A binder for this site on the polyketide synthase PksL, from an unclassified Luteibacter, has to cover hydrophobic side chains while accommodating the charged and polar groups among them. The surface combines helices and loops, with phenylalanine, valine and leucine lying near arginine, lysine, aspartate and serine.

Target sequence: MVDNDQLQASTEAYLERVVLEAFEEADPPLDPADHPFDADTPFRDFGIDSFLVLKILIRLERDFGSLPKTLMFEHTNIQELASYLATEHAEAASWVASEGQVSSTT

Starting nanobody: QVQLVETGGGLVQAGGSLRLSCATSGFGISWLAMGWYRQAPGKERELVASIDNYGNTDYADSVKGRFTISRDNAKNTISLEMNSLKPDDTAVYYCNIILAPDITLDNWGQGTQVTVSS

Backbone model:
Amino acid sequence: MVDNDQLQASTEAYLERVVLEAFEEADPPLDPADHPFDADTPFRDFGIDSFLVLKILIRLERDFGSLPKTLMFEHTNIQELASYLATEHAEAASWVASEGQVSSTT
Amino acid sequence: QVQLVETGGGLVQAGGSLRLSCATSGFGISWLAMGWYRQAPGKERELVASIDNYGNTDYADSVKGRFTISRDNAKNTISLEMNSLKPDDTAVYYCNIILAPDITLDNWGQGTQVTVSS
């Protein structure tokens, strides 16, 4: 009955939005066309630096609470990080995946 | 999986030189700012030198002109060349990733002891 693949996919989509928001807020902003990624692209290949890593972590902590600063170095792509969040922080992951609004009819 | 290993410390007379090395594993450093820190007994850990991913460096005033930080991205290492050492340089030296001016990763290596005798 529980669909872990759905939570995984939703968490990956959330992380993609977080990364793209961080790209827009960078100085200078990063163009996603010049910084392509998918769920298994290592973060070191996004074309980001230490400072943008910190910005992403702070953004995640807004939704998940305290997270280790090693997070993006221990879970090196969106797929692995999403798996960690969906497993170890399932309640918060479900909340952010819904974007505050989820209607269930069963 | 993220590990930081410092080497190259030792006992040296004042005026002497040492070269420290920091090996990183579990990640590549080419995209990251890195720093050397030191902690003397009874004191807080302090930033000594930093190097960003473009090779720009900065130093604490107490070590300017004596210490040189460098990076070797291919070997996944950073180094600290220390010249004209003083007894006040006695400390355990650590490396880490710098996320912001006063923010590093949560984990630290064991460090390498530098002892400068007069």
């Amino acid at each position: 009955m529980v669909d872990n693949d759905q939570l995984q996919a939703s968490t990956e989509a959330y992380l993609e939005r977080v990364v793209l928001e961080a790209f827009e807020e960078a100085d200078p902003p990063l163009d996603p066309a010049d910084h392509p990624f998918d769920a298994d692209t290592p973060f070191r290949d996004f074309g980001i630096d230490s400072f943008l890593v910190l910005k992403i972590l702070i953004r995640l902590e807004r939704d998940f609470g305290s997270l280790p600063k090693t997070l993006m170095f221990e879970h090196t792509n969106i797929q692995e990080l999403a798996s960690y969040l969906a497993t170890e922080h399932a309640e918060a992951a479900s909340w952010v995946a819904s974007e505050g609004q989820v209607s269930s009819t069963t | 999986q993220v590990q930081l290993v410092e080497t190259g410390g030792g006992l040296v007379q004042a005026g002497g030189s040492l070269r420290l090395s920091c090996a990183t594993s579990g990640f590549g450093i080419s995209w990251l700012a890195m720093g050397w820190y030191r902690q003397a007994p009874g004191k807080e850990r302090e930033l000594v030198a930093s190097i960003d991913n473009y090779g720009n460096t900065d130093y604490a005033d107490s070590v300017k002109g004596r210490f040189t930080i460098s990076r070797d991205n291919a070997k996944n290492t950073i180094s600290l060349e220390m010249n004209s050492l003083k007894p006040d340089d006695t400390a355990v030296y650590y490396c880490n990733i710098i996320l912001a001016p006063d923010i590093t990763l949560d984990n630290w290596g064991q460090g390498t002891q530098v002892t400068v005798s007069s």

All structures and binding outcomes described here were predicted by computation, and none was measured in an assay. Residues are numbered sequentially along each chain, without an antibody numbering scheme.

The starting nanobody, which served as the first lead, engaged mainly through CDR1 and CDR3. Its V2, F27, W31, L32, I97, L99 and L105 gathered around target F73. Binder A33 and I98 made backbone hydrogen bonds to target S50, and binder D106 formed a salt bridge with target K69.

## Design 1: I98M

I98M changed the CDR3 residue whose backbone bonded to target S50. The design came out ahead in the prediction and became the current lead. M98 kept the bond, while binder L99 traded target F73 for V53 and binder A100 lost target F51. The unbranched methionine may have let the loop settle differently.

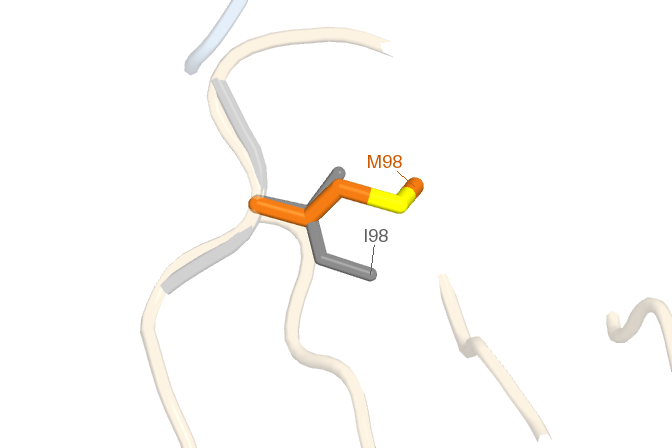
Binder edit I98M, with the old side chain gray and the new one orange; target residues, blue in close-ups, are too distant to appear here. Dashes in these pictures mark polar contacts in a single prediction; a bond that most other predictions lack is treated as absent in the text.

## Design 2: L32M

L32M altered a CDR1 leucine that lay against target S50 and F73. The prediction was essentially unchanged, and the edit was not kept. M32 held both contacts and also reached target D49, so the two hydrophobic side chains appeared roughly interchangeable.

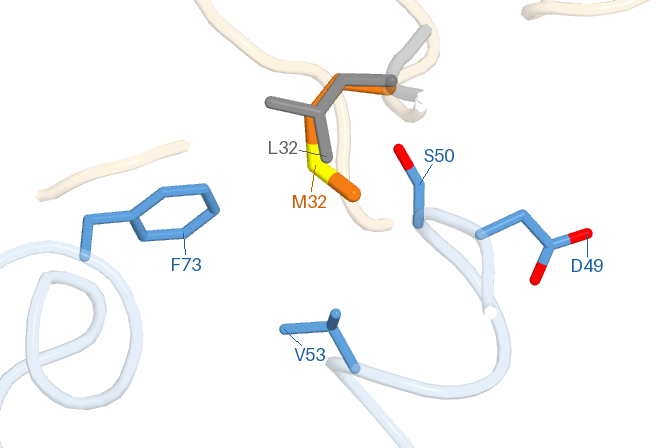
L32M with target D49, S50, V53 and F73.

## Design 3: I97F/N107W

I97F/N107W enlarged two CDR3 residues: I97, which rested on target F73, and N107, which grazed target T70. The calculation strongly disfavored the pair, and the current lead stood. The nanobody could no longer be placed reliably. Crowding by the added rings was plausible, but there were no dependable contacts to confirm it.

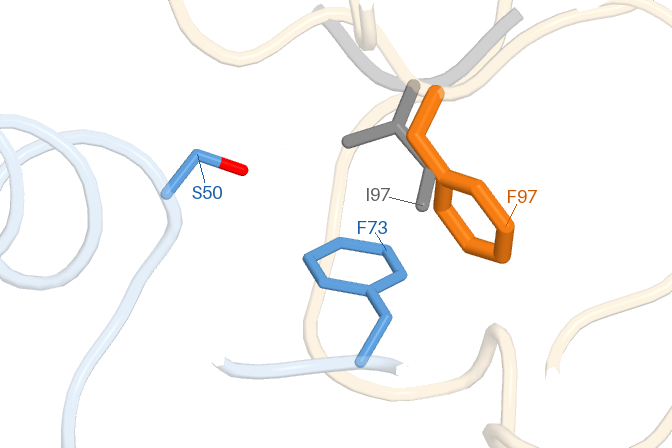
I97F with target S50 and F73.

## Design 4: L32F/L105F/N107D

In L32F/L105F/N107D, the first leucine had touched target S50 and F73, and the second, in CDR3, had touched target K69, T70 and F73. Binder N107 had only skimmed target T70. This design fell far behind the current lead. No convincing bound arrangement emerged, leaving the effects of aromatic bulk and added negative charge unresolved.

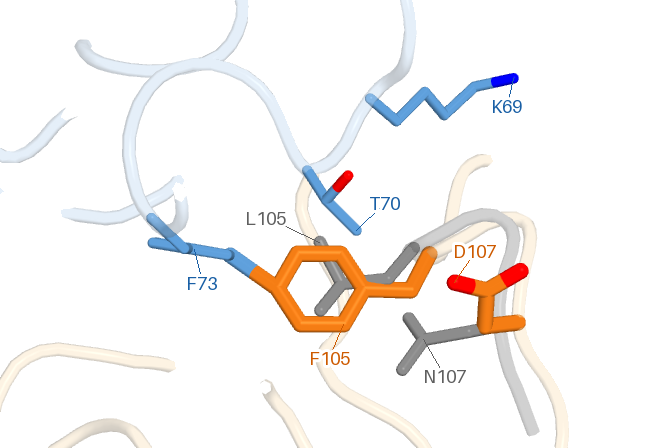
L105F and N107D with target K69, T70 and F73.

## Design 5: I97V/L105R/N107E

I97V/L105R/N107E shortened one CDR3 contact with target F73, charged the position covering target K69, T70 and F73, and put an acid at the fringe of T70. It was heavily disfavored by the calculation and discarded. Its placement on the target was uncertain. Reduced hydrophobic cover may have contributed, although no single edit could be blamed.

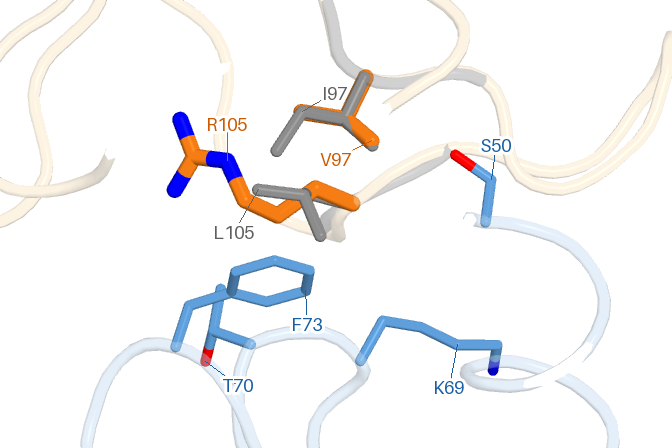
L105R and I97V, overlaid on the earlier design's pose, with target S50, K69, T70 and F73.

## Design 6: W31Y

W31Y replaced the CDR1 tryptophan that spanned target F43, R44, I48, V53 and F73. It came out behind the current lead in the prediction. Y31 lost all those contacts and touched only target G47, suggesting that a smaller, more polar ring could not bridge this largely hydrophobic patch as the indole had.

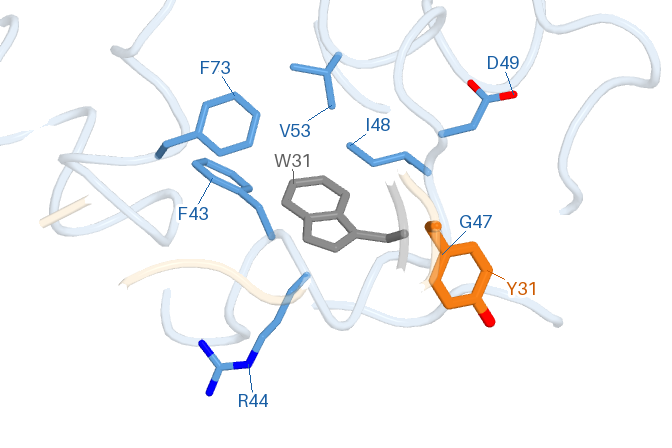
W31Y with target F43, R44, G47, I48, D49, V53 and F73.

## Design 7: G28Y/S30D/L32M

G28Y/S30D/L32M changed two CDR1 residues that had no stable target partner, along with the leucine on target S50 and F73. The calculation favored this design, and all three edits joined I98M in the current lead.

Binder Y28 now lay against target R44, D30 formed a salt bridge with that arginine, and M32 added target D49. Arginine suits both of its new partners, offering a flat surface to a ring and a positive charge to a carboxylate. Since L32M alone had been neutral, the gain probably arose at R44, though the shares of Y28 and D30 were not separated.

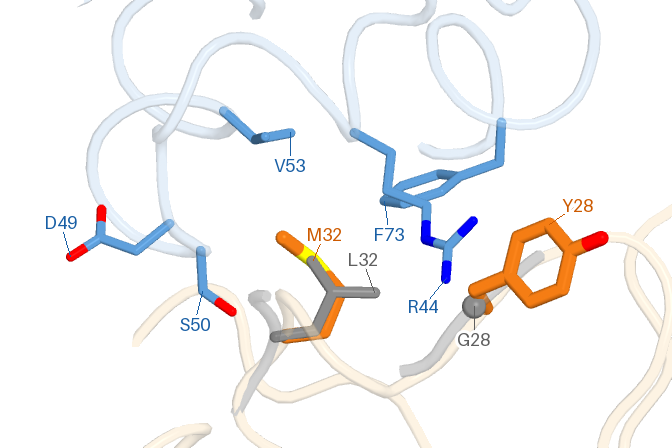
L32M and G28Y with target R44, D49, S50, V53 and F73.

## Design 8: Y28H/N53H

Y28H/N53H exchanged the ring on target R44 and a CDR2 asparagine that brushed target D49. The result was about level with the current lead, which was retained. H28 still met R44 and H53 settled against D49, while binder framework residue V2 lost a contact with target T70. Position 28 seemed to tolerate another ring, although opposing effects could have cancelled.

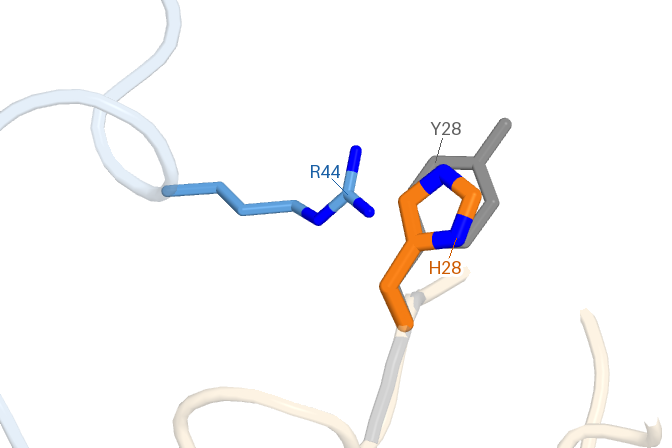
Y28H with target R44.

## Design 9: M32N/L99Y

M32N/L99Y edited the CDR1 methionine on target D49, S50 and F73 and the CDR3 leucine on target S50, V53 and L54. The prediction put it far behind, and neither edit was kept.

N32 retained only F73. Y99 preserved the leucine's contacts, added target K69 and F73, and hydrogen bonded to the K69 backbone, but binder M98 lost its backbone bond to S50. A weaker hold around S50 may have outweighed the additions, whether it came from the short polar asparagine or the bulky tyrosine.

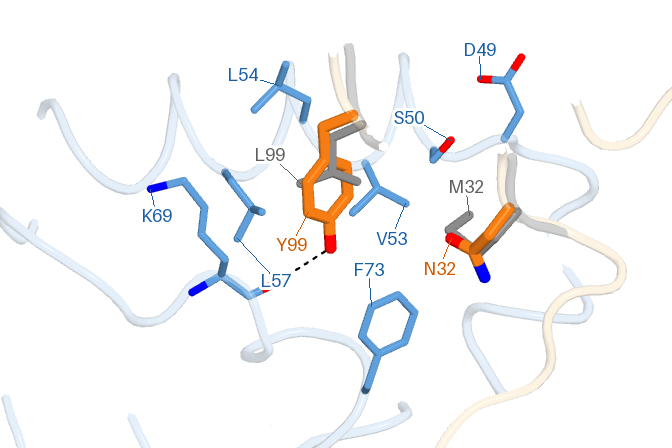
L99Y and M32N with target D49, S50, V53, L54, L57, K69 and F73.

## Design 10: D106E

D106E lengthened a CDR3 acid that leaned on target K69 and hydrogen bonded to its backbone. The calculation showed no clear preference, so the current lead kept aspartate. E106 made the same contacts, which suggested room for an extra methylene but nothing to gain from it.

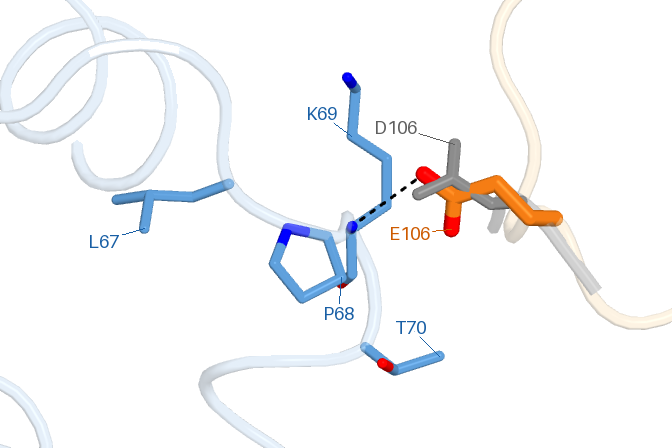
D106E with target L67, P68, K69 and T70.

## Design 11: I97F

I97F, now on its own, replaced the CDR3 isoleucine beside target F73. It was disfavored by the calculation and dropped. F97 still touched F73, but binder V2, W31 and M32 lost their contacts with target T70, F73 and D49, respectively. The larger ring probably disturbed neighbors that shared this surface.

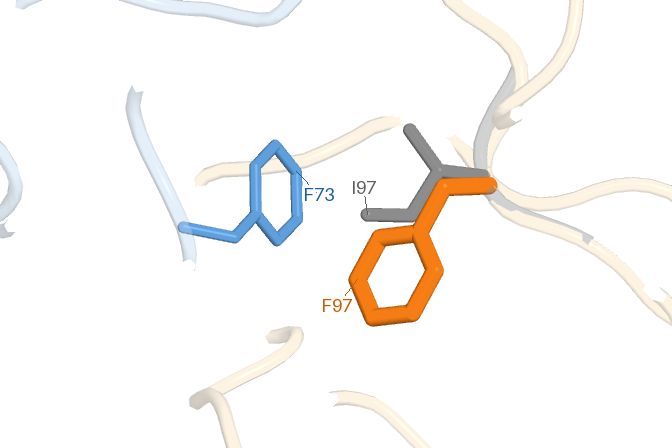
I97F with target F73.

## Design 12: Y28F/D30E

Y28F/D30E made conservative changes to the CDR1 ring and acid that engaged target R44. The pair came out behind the current lead in the prediction. F28 stayed against the arginine, whereas E30 lost the salt bridge and found no lasting partner. The longer acid probably misplaced its charge, although a cost from removing the tyrosine hydroxyl could not be excluded.

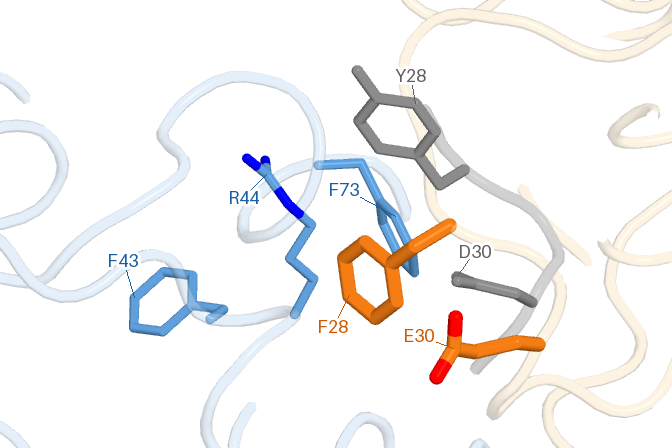
Y28F and D30E with target F43, R44 and F73.

## Design 13: N53G/L105K

N53G/L105K removed the CDR2 side chain at the edge of target D49 and replaced the leucine covering target K69, T70 and F73. The calculation disfavored it by a wide margin, and the current lead remained. No reliable binding geometry was found. A lysine near K69 and F73 could have brought both repulsion and a desolvation cost, but the glycine might also have loosened CDR2.

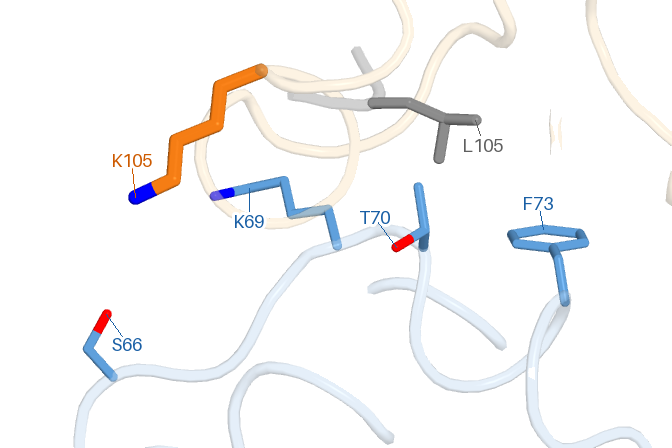
L105K, overlaid on the earlier design's pose, with target S66, K69, T70 and F73.

## Design 14: D30W

D30W put an indole in place of the CDR1 carboxylate paired with target R44. In the prediction, this design trailed the current lead. W30 made contact with R44 but could not form a salt bridge. Together with design 12, this suggested that position 30 contributed through a well-placed charge that bulk could not replace.

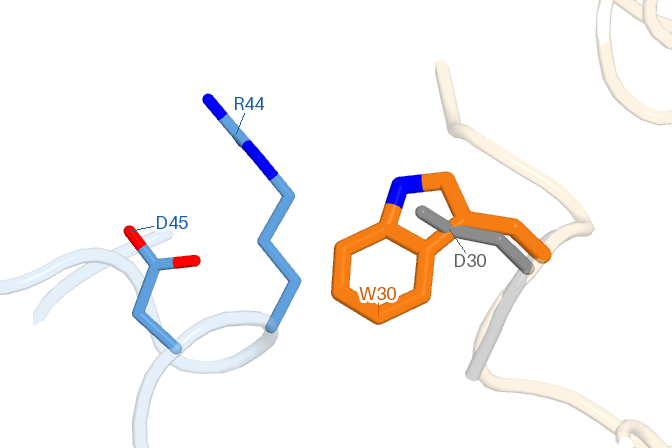
D30W with target R44 and D45.

## Design 15: Y54K/L105V

Y54K/L105V changed a CDR2 tyrosine with no persistent target contact and trimmed the CDR3 leucine on target K69, T70 and F73. It came out ahead in the prediction, and both edits entered the current lead. Binder K54 likewise had no regular partner, while V105 kept K69 and T70 but gave up F73. These contacts did not explain the gain, and neither edit was tested alone.

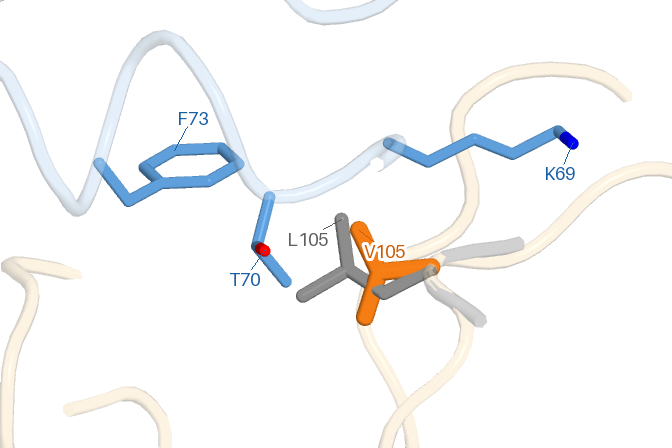
L105V with target K69, T70 and F73.

## Design 16: G26D/M32Y/N107Y

G26D/M32Y/N107Y replaced the methionine that by then touched target D49, S50, V53 and F73. It also changed G26 in CDR1 and N107 in CDR3, which had marginal contacts with target F73 and T70, respectively. The design was strongly disfavored by the calculation and set aside. The complex could not be modelled with confidence. Tyrosine may have been too bulky at position 32, but the other edits clouded that inference.

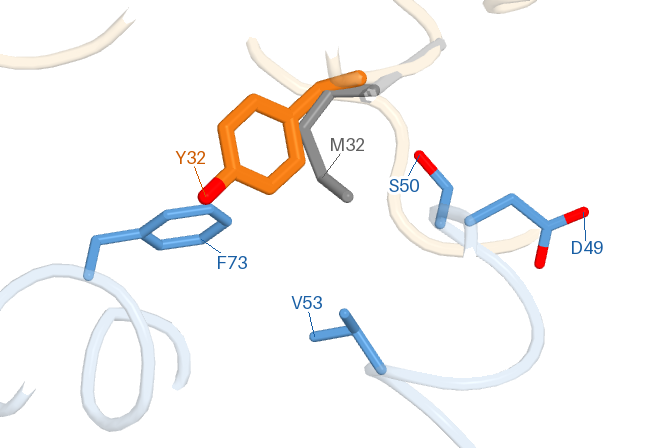
M32Y, overlaid on the earlier design's pose, with target D49, S50, V53 and F73.

## The resulting interface

Design 15 was the best overall, carrying G28Y/S30D/L32M/Y54K/I98M/L105V. It came out far ahead of the starting nanobody in the prediction, with a confidently modelled interface.

Final sequence: QVQLVETGGGLVQAGGSLRLSCATSGFYIDWMAMGWYRQAPGKERELVASIDNKGNTDYADSVKGRFTISRDNAKNTISLEMNSLKPDDTAVYYCNIMLAPDITVDNWGQGTQVTVSS

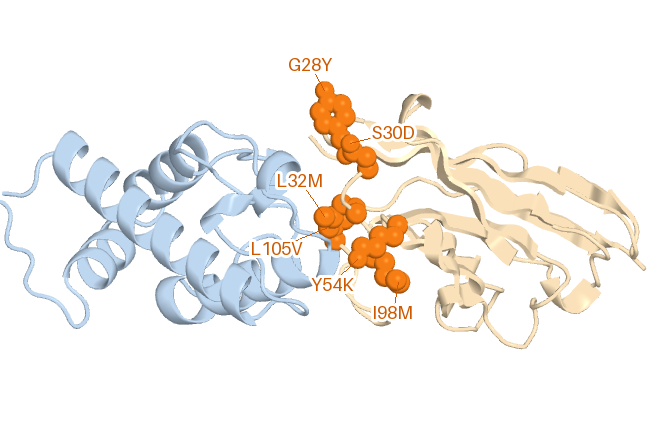
The whole final complex, with the target pale blue, the binder pale orange and side chains that differ from the start as orange spheres.

The predictions favored a binder that surrounded target F73 with hydrophobic side chains, here V2, F27, W31, M32 and I97. Tryptophan was preferred to tyrosine at binder position 31, and either leucine or methionine served at 32. Target R44 was best met by a ring at 28 and aspartate at 30. Backbone bonds from binder A33 and M98 held target S50, with methionine preferred to isoleucine at 98. Aliphatic L99, I103 and V105 together covered target V53, L54, K69 and T70, while either acid at 106 could bond to the K69 backbone.

The clearest edits to avoid were W31Y, D30W and I97F, each disfavored alone. Evidence from combined edits argued less directly against glutamate at 30, aromatic or short polar residues at 32, tyrosine at 99, positive charge or phenylalanine at 105, and replacement of N107. Overall, the calculation favored preserving the fit around target F73 and S50 while adding complementary partners for R44.